Nanobody mutations at a mixed nonpolar and charged site on a PRD domain-containing protein

A largely helical site on a PRD domain-containing protein from Vibrionaceae posed a problem of mixed chemistry. Leucine and valine side chains, which tend to avoid water, lay close to arginines and glutamates, which are costly to bury without a polar partner. A nanobody covering this surface had to accommodate both. All structures and binding effects described here were inferred by computation, and none was measured.

Target sequence: MQQRLALLTQAEVISQRAHDGCTNALALIDAELQLSHDNEQYQMAITHLARAADRVWQHEPVAEGLDQDVLEEVVTDADYPKVLDLHHQVLQAMGLIELPASEESFMIANIYSLFQLSLEEQQP

Starting nanobody sequence: QVQLVESGGGVVQPGRSLRLSCAASGFEGEILLMGWYRQAPGKQRELVARIFIFDSLTNYADSVKGRFTISRDNSKNTMYLQMNSLKPEDTAVYYCAAVELSRDDSLDFHWGQGTQVTVSS

Structure prediction before any mutation:
Amino acid sequence: MQQRLALLTQAEVISQRAHDGCTNALALIDAELQLSHDNEQYQMAITHLARAADRVWQHEPVAEGLDQDVLEEVVTDADYPKVLDLHHQVLQAMGLIELPASEESFMIANIYSLFQLSLEEQQP
Amino acid sequence: QVQLVESGGGVVQPGRSLRLSCAASGFEGEILLMGWYRQAPGKQRELVARIFIFDSLTNYADSVKGRFTISRDNSKNTMYLQMNSLKPEDTAVYYCAAVELSRDDSLDFHWGQGTQVTVSS
């Protein structure tokens, strides 16, 4: 994961600020979910987080947030309090103070998808 | 191997339009960025437009903002540059470019052969 973040930074796909924030966020997500860094869905989720942070800092947030039906599925899930708690910790670790609702909806869904992935990896 | 093949260059009068195409093939890794660069004689190669593949965000050089549009057709694996309101200052060789994160965790930079765009009165 750290090598991927370094290469994305070298290629200018993500900023150094996003790289450093995602390094801090990884420590939090690893502690909670214990996902493999070789998991492609996890790698993509972290890339999504880094790109979203850069959009916010560049004042270019996505215009439209997550579809309302998909968001409702997330917020009504029994695990949502845990998803939301981790999401807020990740925002703090990233240094994301002002976050448009459109971007926040996708970031919450991103964390939710990692919770679902973690549950699937625990299945016998 | 990634191959980038440009087409659509030519000679046009000022104020006219051209559309460049870049057909891309042979990807084995993750494509991070695609873009158009140009180089006029005696000048350094400069970024014209780029698209971040992950989120489709686009960047443009100030000299082309509002006149040029980069776009991508995923179904044909083709990138385009629509060039409107062309000026003599746009005369250059235009290069398609891509940045690939290869399966061995290295960055590979790919360039097309270039296509000449000449804007002359």

Residues are numbered sequentially along each chain, without an antibody numbering scheme. In the starting model, E30 of the binder's CDR1 loop formed a salt bridge with target R4, while L32 and L33 lay against target V13. In CDR2, F52 and F54 contacted target R51, and D55 paired with target R51 and R55. In CDR3, L101 and L107 rested on target L7. A script chose the mutations, and each trial was compared with the baseline, the best design up to that point.

Trial 1 combined L32R, D55I, L57I and D105G, and computed binding went down sharply. The variant could not be placed reliably on the target. In the baseline, binder L32 had covered target L8 and V13, L57 had touched target E60, and D105 had grazed target Q3 and L7. Putting a charge on the nonpolar patch and removing the D55 salt bridges were both plausible causes, but their effects could not be separated.

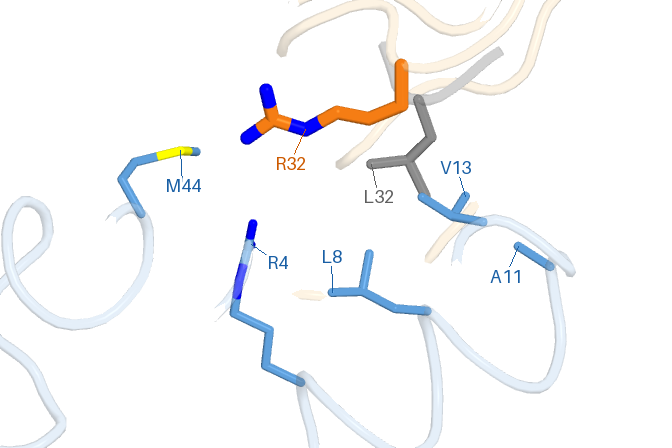
L32R overlaid on the baseline pose near target R4, L8 and V13, with the old side chain in gray, the new one in orange and target residues in blue. Only one of the repeated predictions is pictured each time, with dashes for its possible hydrogen bonds; the description keeps to bonds found in a majority of the models.

Trial 2 introduced L33E, F52D, F54T and L107K, and predicted affinity was much lower. No dependable complex emerged. All of the replaced side chains had been hydrophobic: L33 and F52 lay on target V13, F54 on the surface around target T47, and L107 on target L7, Q10 and A11. Their polar or charged replacements were probably harder to withdraw from water.

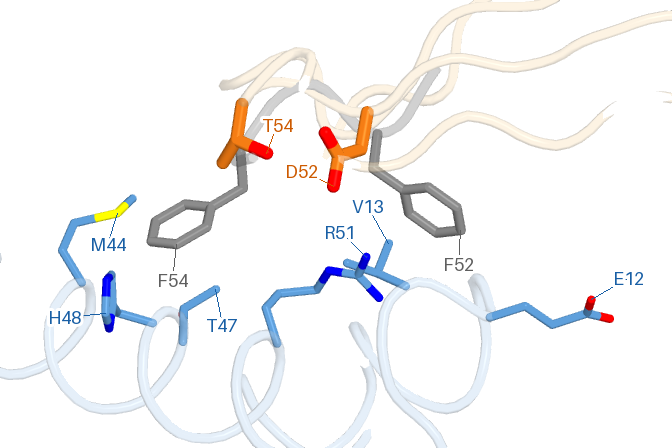
F54T and F52D overlaid on the baseline pose near target V13, T47, H48 and R51.

Trial 3 made the single mutation F54V, and the modelled interface improved greatly. The phenylalanine had contacted target M44, T47, H48 and R51. Valine kept all but M44, and neighboring binder D55 now packed against target R51 in addition to pairing with its charge. A compact side chain may have let CDR2 settle more comfortably against the helix. The variant became the baseline.

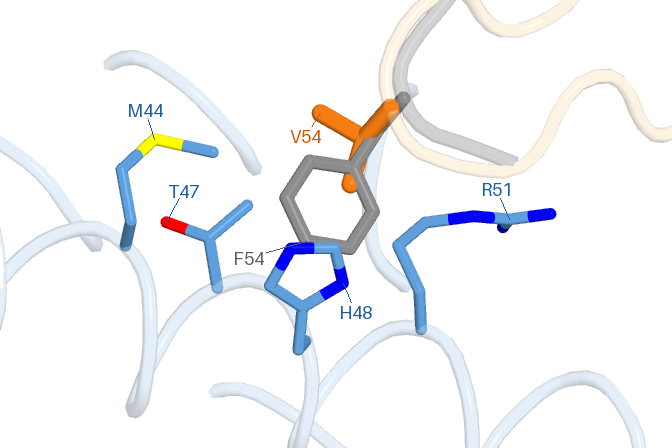
F54V beside target M44, T47, H48 and R51.

With F52I and D105S in trial 4, computed binding went up. Binder I52 retained target R51 but gave up V13, and S105 only brushed target Q3 and L7, whereas the aspartate had rested on Q3. Binder R50 exchanged its salt bridge with target E12 for a hydrogen bond to that residue's backbone, and V54 lost contact with target H48. These shifts did not clearly explain the gain or show which mutation supplied it. Both were carried forward.

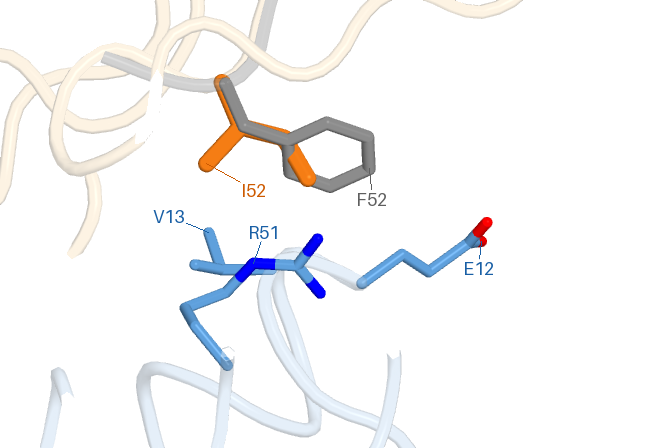
F52I beside target E12, V13 and R51.

Trial 5 tested D55W, L57Q, L101M and S106Y, and the modelled interface deteriorated severely. The binder's placement became uncertain. Tryptophan could not reproduce the salt bridges from D55 to target R51 and R55, a likely source of the loss. However, the other mutations also altered residues that had met the target: L57 at target R55 and E60, and L101 and, marginally, S106 at target L7.

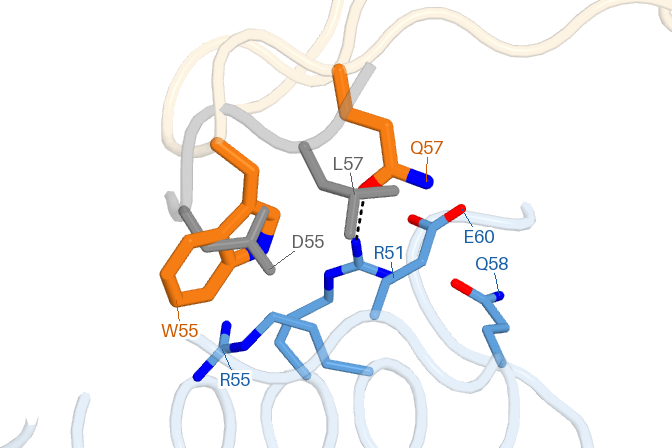
D55W and L57Q beside target R51, R55, Q58 and E60.

For L32I, D55N, L57F and S105L in trial 6, predicted affinity was far lower. No reliable pose was available from which to read new contacts. Asparagine resembles aspartate in size but is neutral, so the result was consistent with a need for negative charge facing target R51 and R55. Reshaping L32 over target L8 and V13, or adding bulk at binder positions 57 and 105, could also have contributed.

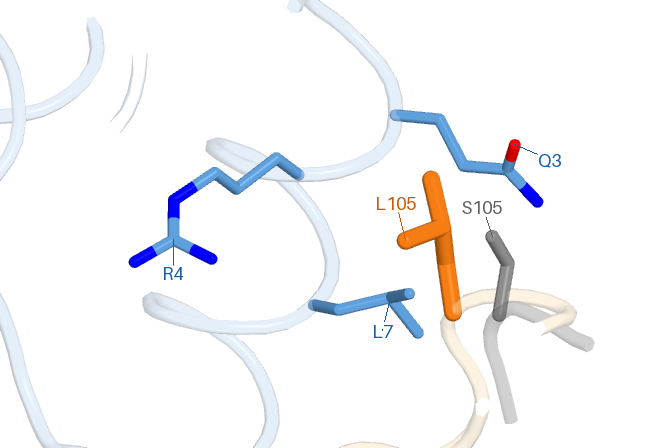
S105L overlaid on the baseline pose near target Q3, R4 and L7.

Trial 7 paired V54H with L107Y, and computed binding dropped steeply. The complex was no longer well defined. Binder V54 had fitted against target T47 and R51, and L107 against target L7, Q10 and A11. Both mutations put a larger, more polar ring in place of an aliphatic group, and either may have crowded the helix opposite it.

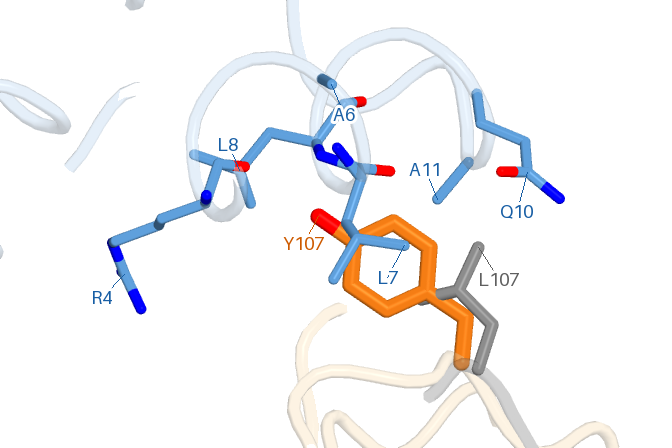
L107Y overlaid on the baseline pose near target L7, Q10 and A11.

In trial 8, S106R left predicted affinity essentially unchanged. This CDR3 serine had only skimmed target L7, and the arginine found no lasting partner, suggesting that it faced solvent. The baseline kept serine.

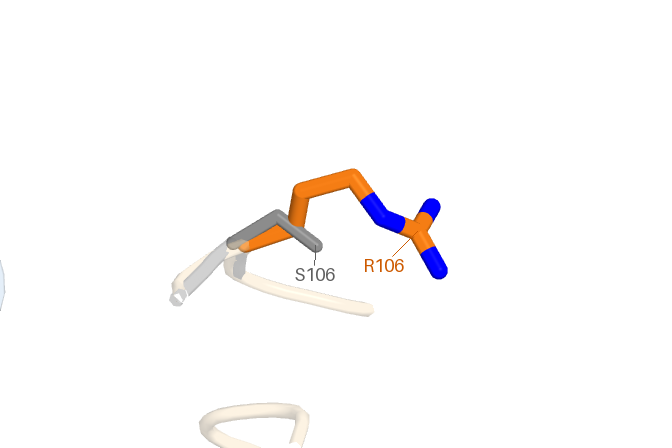
S106R, with no target residue close enough to be drawn.

Trial 9 tested L33I alone, and computed binding stayed about the same. Isoleucine lay against target V13 as leucine had, although binder R50 lost its hydrogen bond to the backbone of target E12. This CDR1 position appeared to accept either aliphatic shape, and the baseline was retained.

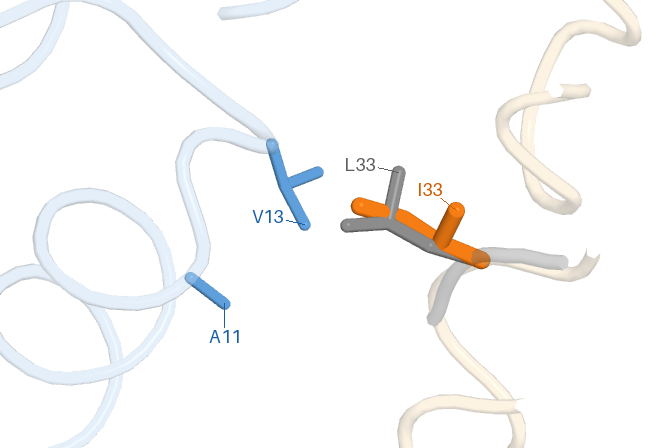
L33I beside target A11 and V13.

Trial 10 brought together I31V, L33I, L57H and R103P, and predicted affinity was higher. Binder L57 had leaned on target R55 and E60, whereas histidine both packed against E60 and hydrogen-bonded to it, which a leucine side chain cannot do. Position 33 remained on target V13, and positions 31 and 103 had no persistent target contact before or after. The new hydrogen bond was a plausible explanation, but it was not isolated, and proline might also have stiffened CDR3. All four mutations entered the baseline.

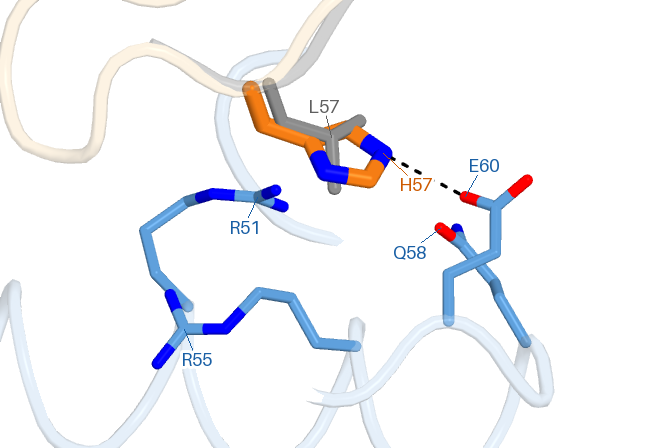
L57H beside target R51, R55, Q58 and E60.

After S105M in trial 11, the modelled interface was neither appreciably better nor worse. Methionine packed against target Q3, R4 and L7, where serine had made only glancing contact with Q3 and L7, and binder I52 reached target V13. The added contacts brought no evident benefit, perhaps because ordering a flexible side chain carries its own cost. The mutation was not kept.

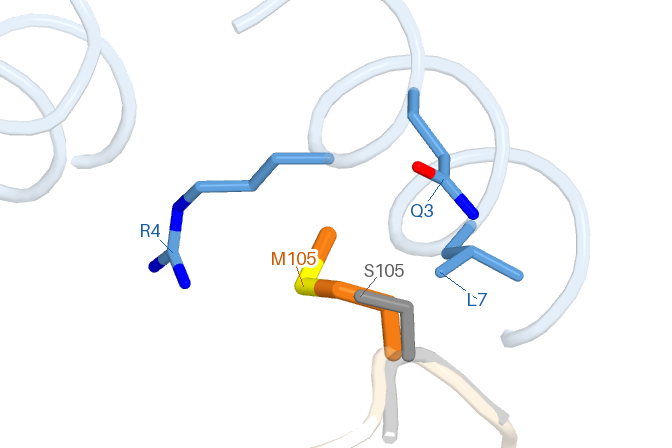
S105M beside target Q3, R4 and L7.

Trial 12 comprised E30R, L32I, V54L and S105D, and computed binding went down by a wide margin. Reversing the charge at binder position 30 removed the salt bridge to target R4. I32 held target V13 but lost L8, and L54 held target T47 and H48 but lost R51. Binder L101 also left target L7, while position 105 stayed peripheral and I52 gained target V13. The decline may have reflected several of these losses together.

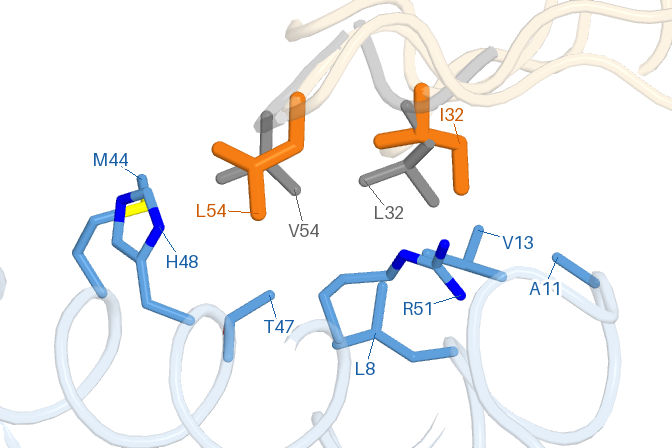
V54L and L32I with target L8, V13, T47, H48 and R51.

The single mutation L32N in trial 13 lowered predicted affinity. Asparagine still touched target V13 but no longer met L8. Because nothing else was mutated, the result suggested that this nonpolar patch was better covered by leucine than by a polar amide.

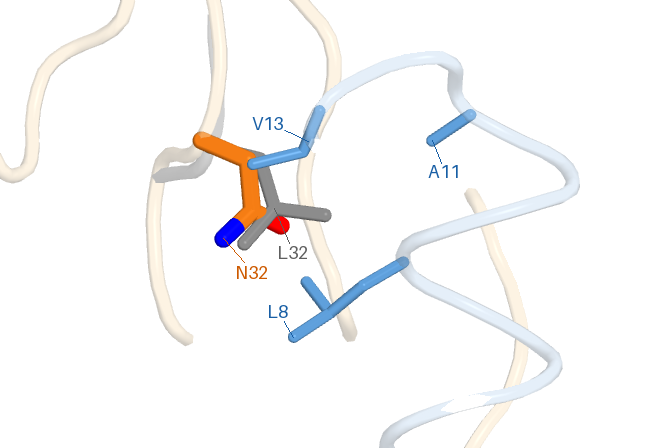
L32N beside target L8, A11 and V13.

Trial 14 combined E30D and I52D, and the modelled interface deteriorated markedly. The variant had no trustworthy placement. The shorter acid at position 30 may have failed to reach target R4. At position 52, where isoleucine had packed on target R51, aspartate might seem complementary, but it removed nonpolar surface and put an acid in the vicinity of target E12. Neither explanation was tested separately.

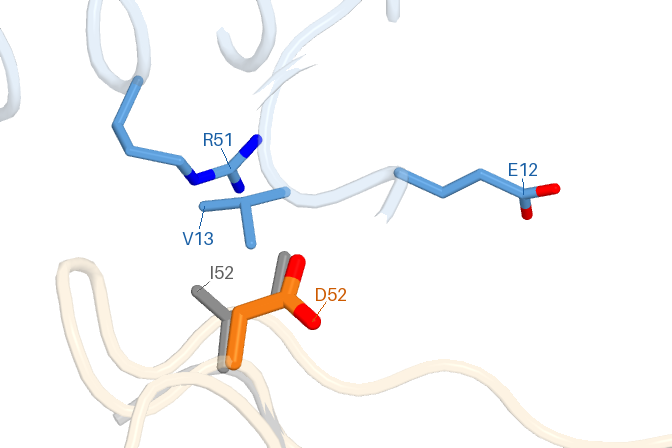
I52D overlaid on the baseline pose near target E12, V13 and R51.

When trial 15 introduced V54F and L101R, computed binding went down. Phenylalanine contacted target T47, H48 and R51, as valine did in this baseline. Binder R101 stayed on target L7 but brought a positive charge close to target R4, whose salt bridge with binder E30 disappeared. A new hydrogen bond from binder H57 to target Q58 did not compensate. Charge repulsion and the reversal of trial 3 could each have played a part.

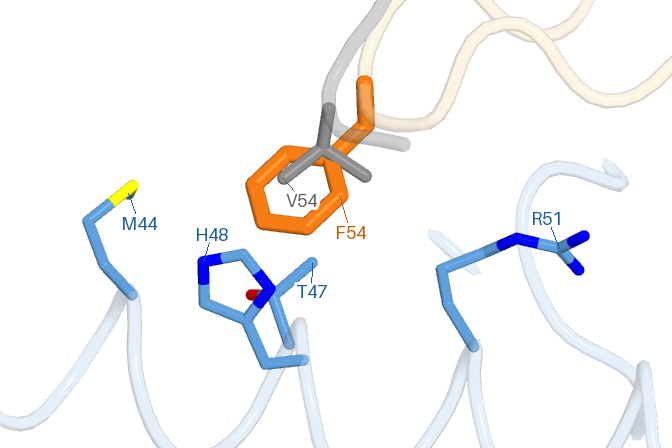
V54F beside target M44, T47, H48 and R51.

Trial 16 tested E30G, L32Q, S105G and L107I, and predicted affinity was much lower. Glycine at position 30 abolished the salt bridge to target R4, and Q32, like asparagine earlier, kept target V13 but lost L8. Binder I107 preserved the contacts with target L7, Q10 and A11, and G105 just grazed target L7. The contacts thus pointed toward the CDR1 mutations, without isolating either.

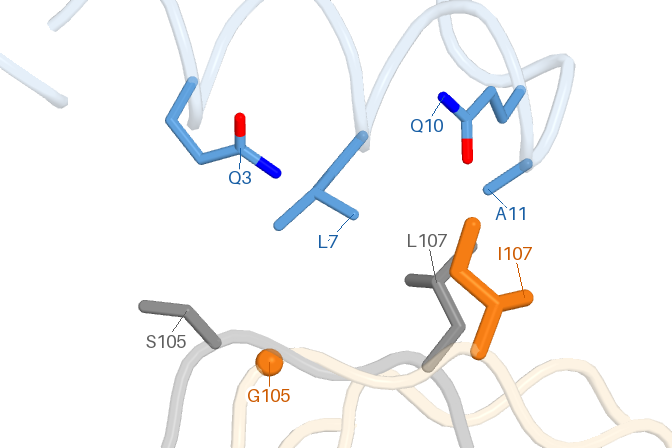
L107I and S105G beside target Q3, L7, Q10 and A11.

The best design overall came from trial 10. It carried I31V, L33I, F52I, F54V, L57H, R103P and D105S, its interface was modelled with confidence, and its predicted affinity was far higher than that of the starting nanobody.

Final nanobody sequence: QVQLVESGGGVVQPGRSLRLSCAASGFEGEVLIMGWYRQAPGKQRELVARIIIVDSHTNYADSVKGRFTISRDNSKNTMYLQMNSLKPEDTAVYYCAAVELSPDSSLDFHWGQGTQVTVSS

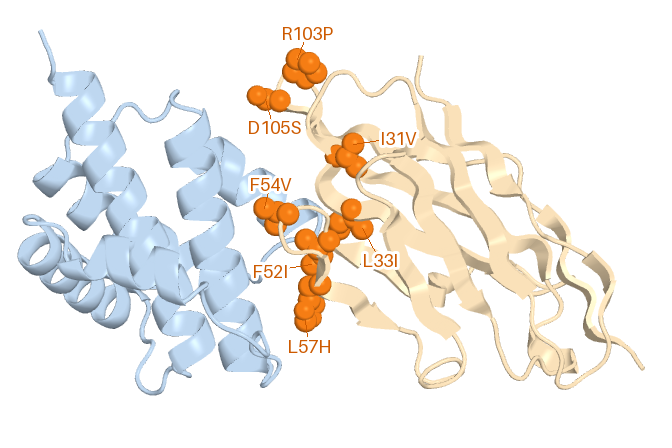
The final complex, with the target in pale blue, the binder in pale orange and side chains that differ from the start as orange spheres.

Taken together, the predictions favored aliphatic packing flanked by matched polar groups. On the binder, this meant leucine at 32 over target L8 and V13, leucine or isoleucine at 33 on target V13, and leucines at 101 and 107 along target L7. Against target R51, the preferred residues were isoleucine at 52 and compact valine at 54, the latter supported by a large single-mutation gain. The polar contacts came from binder E30 facing target R4, D55 facing target R51 and R55, and the hydrogen bonds from H57 to target E60 and from R50 to the backbone of target E12.

The predictions disfavored a polar side chain at binder position 32 and a bulky ring at 54. On the less certain evidence of combined mutations, they also disfavored losing the acids at 30 and 55 or placing charges at the packing positions 33, 52, 101 and 107. Longer side chains tried singly at 105 and 106 gave no computed advantage, even when they touched more of the target.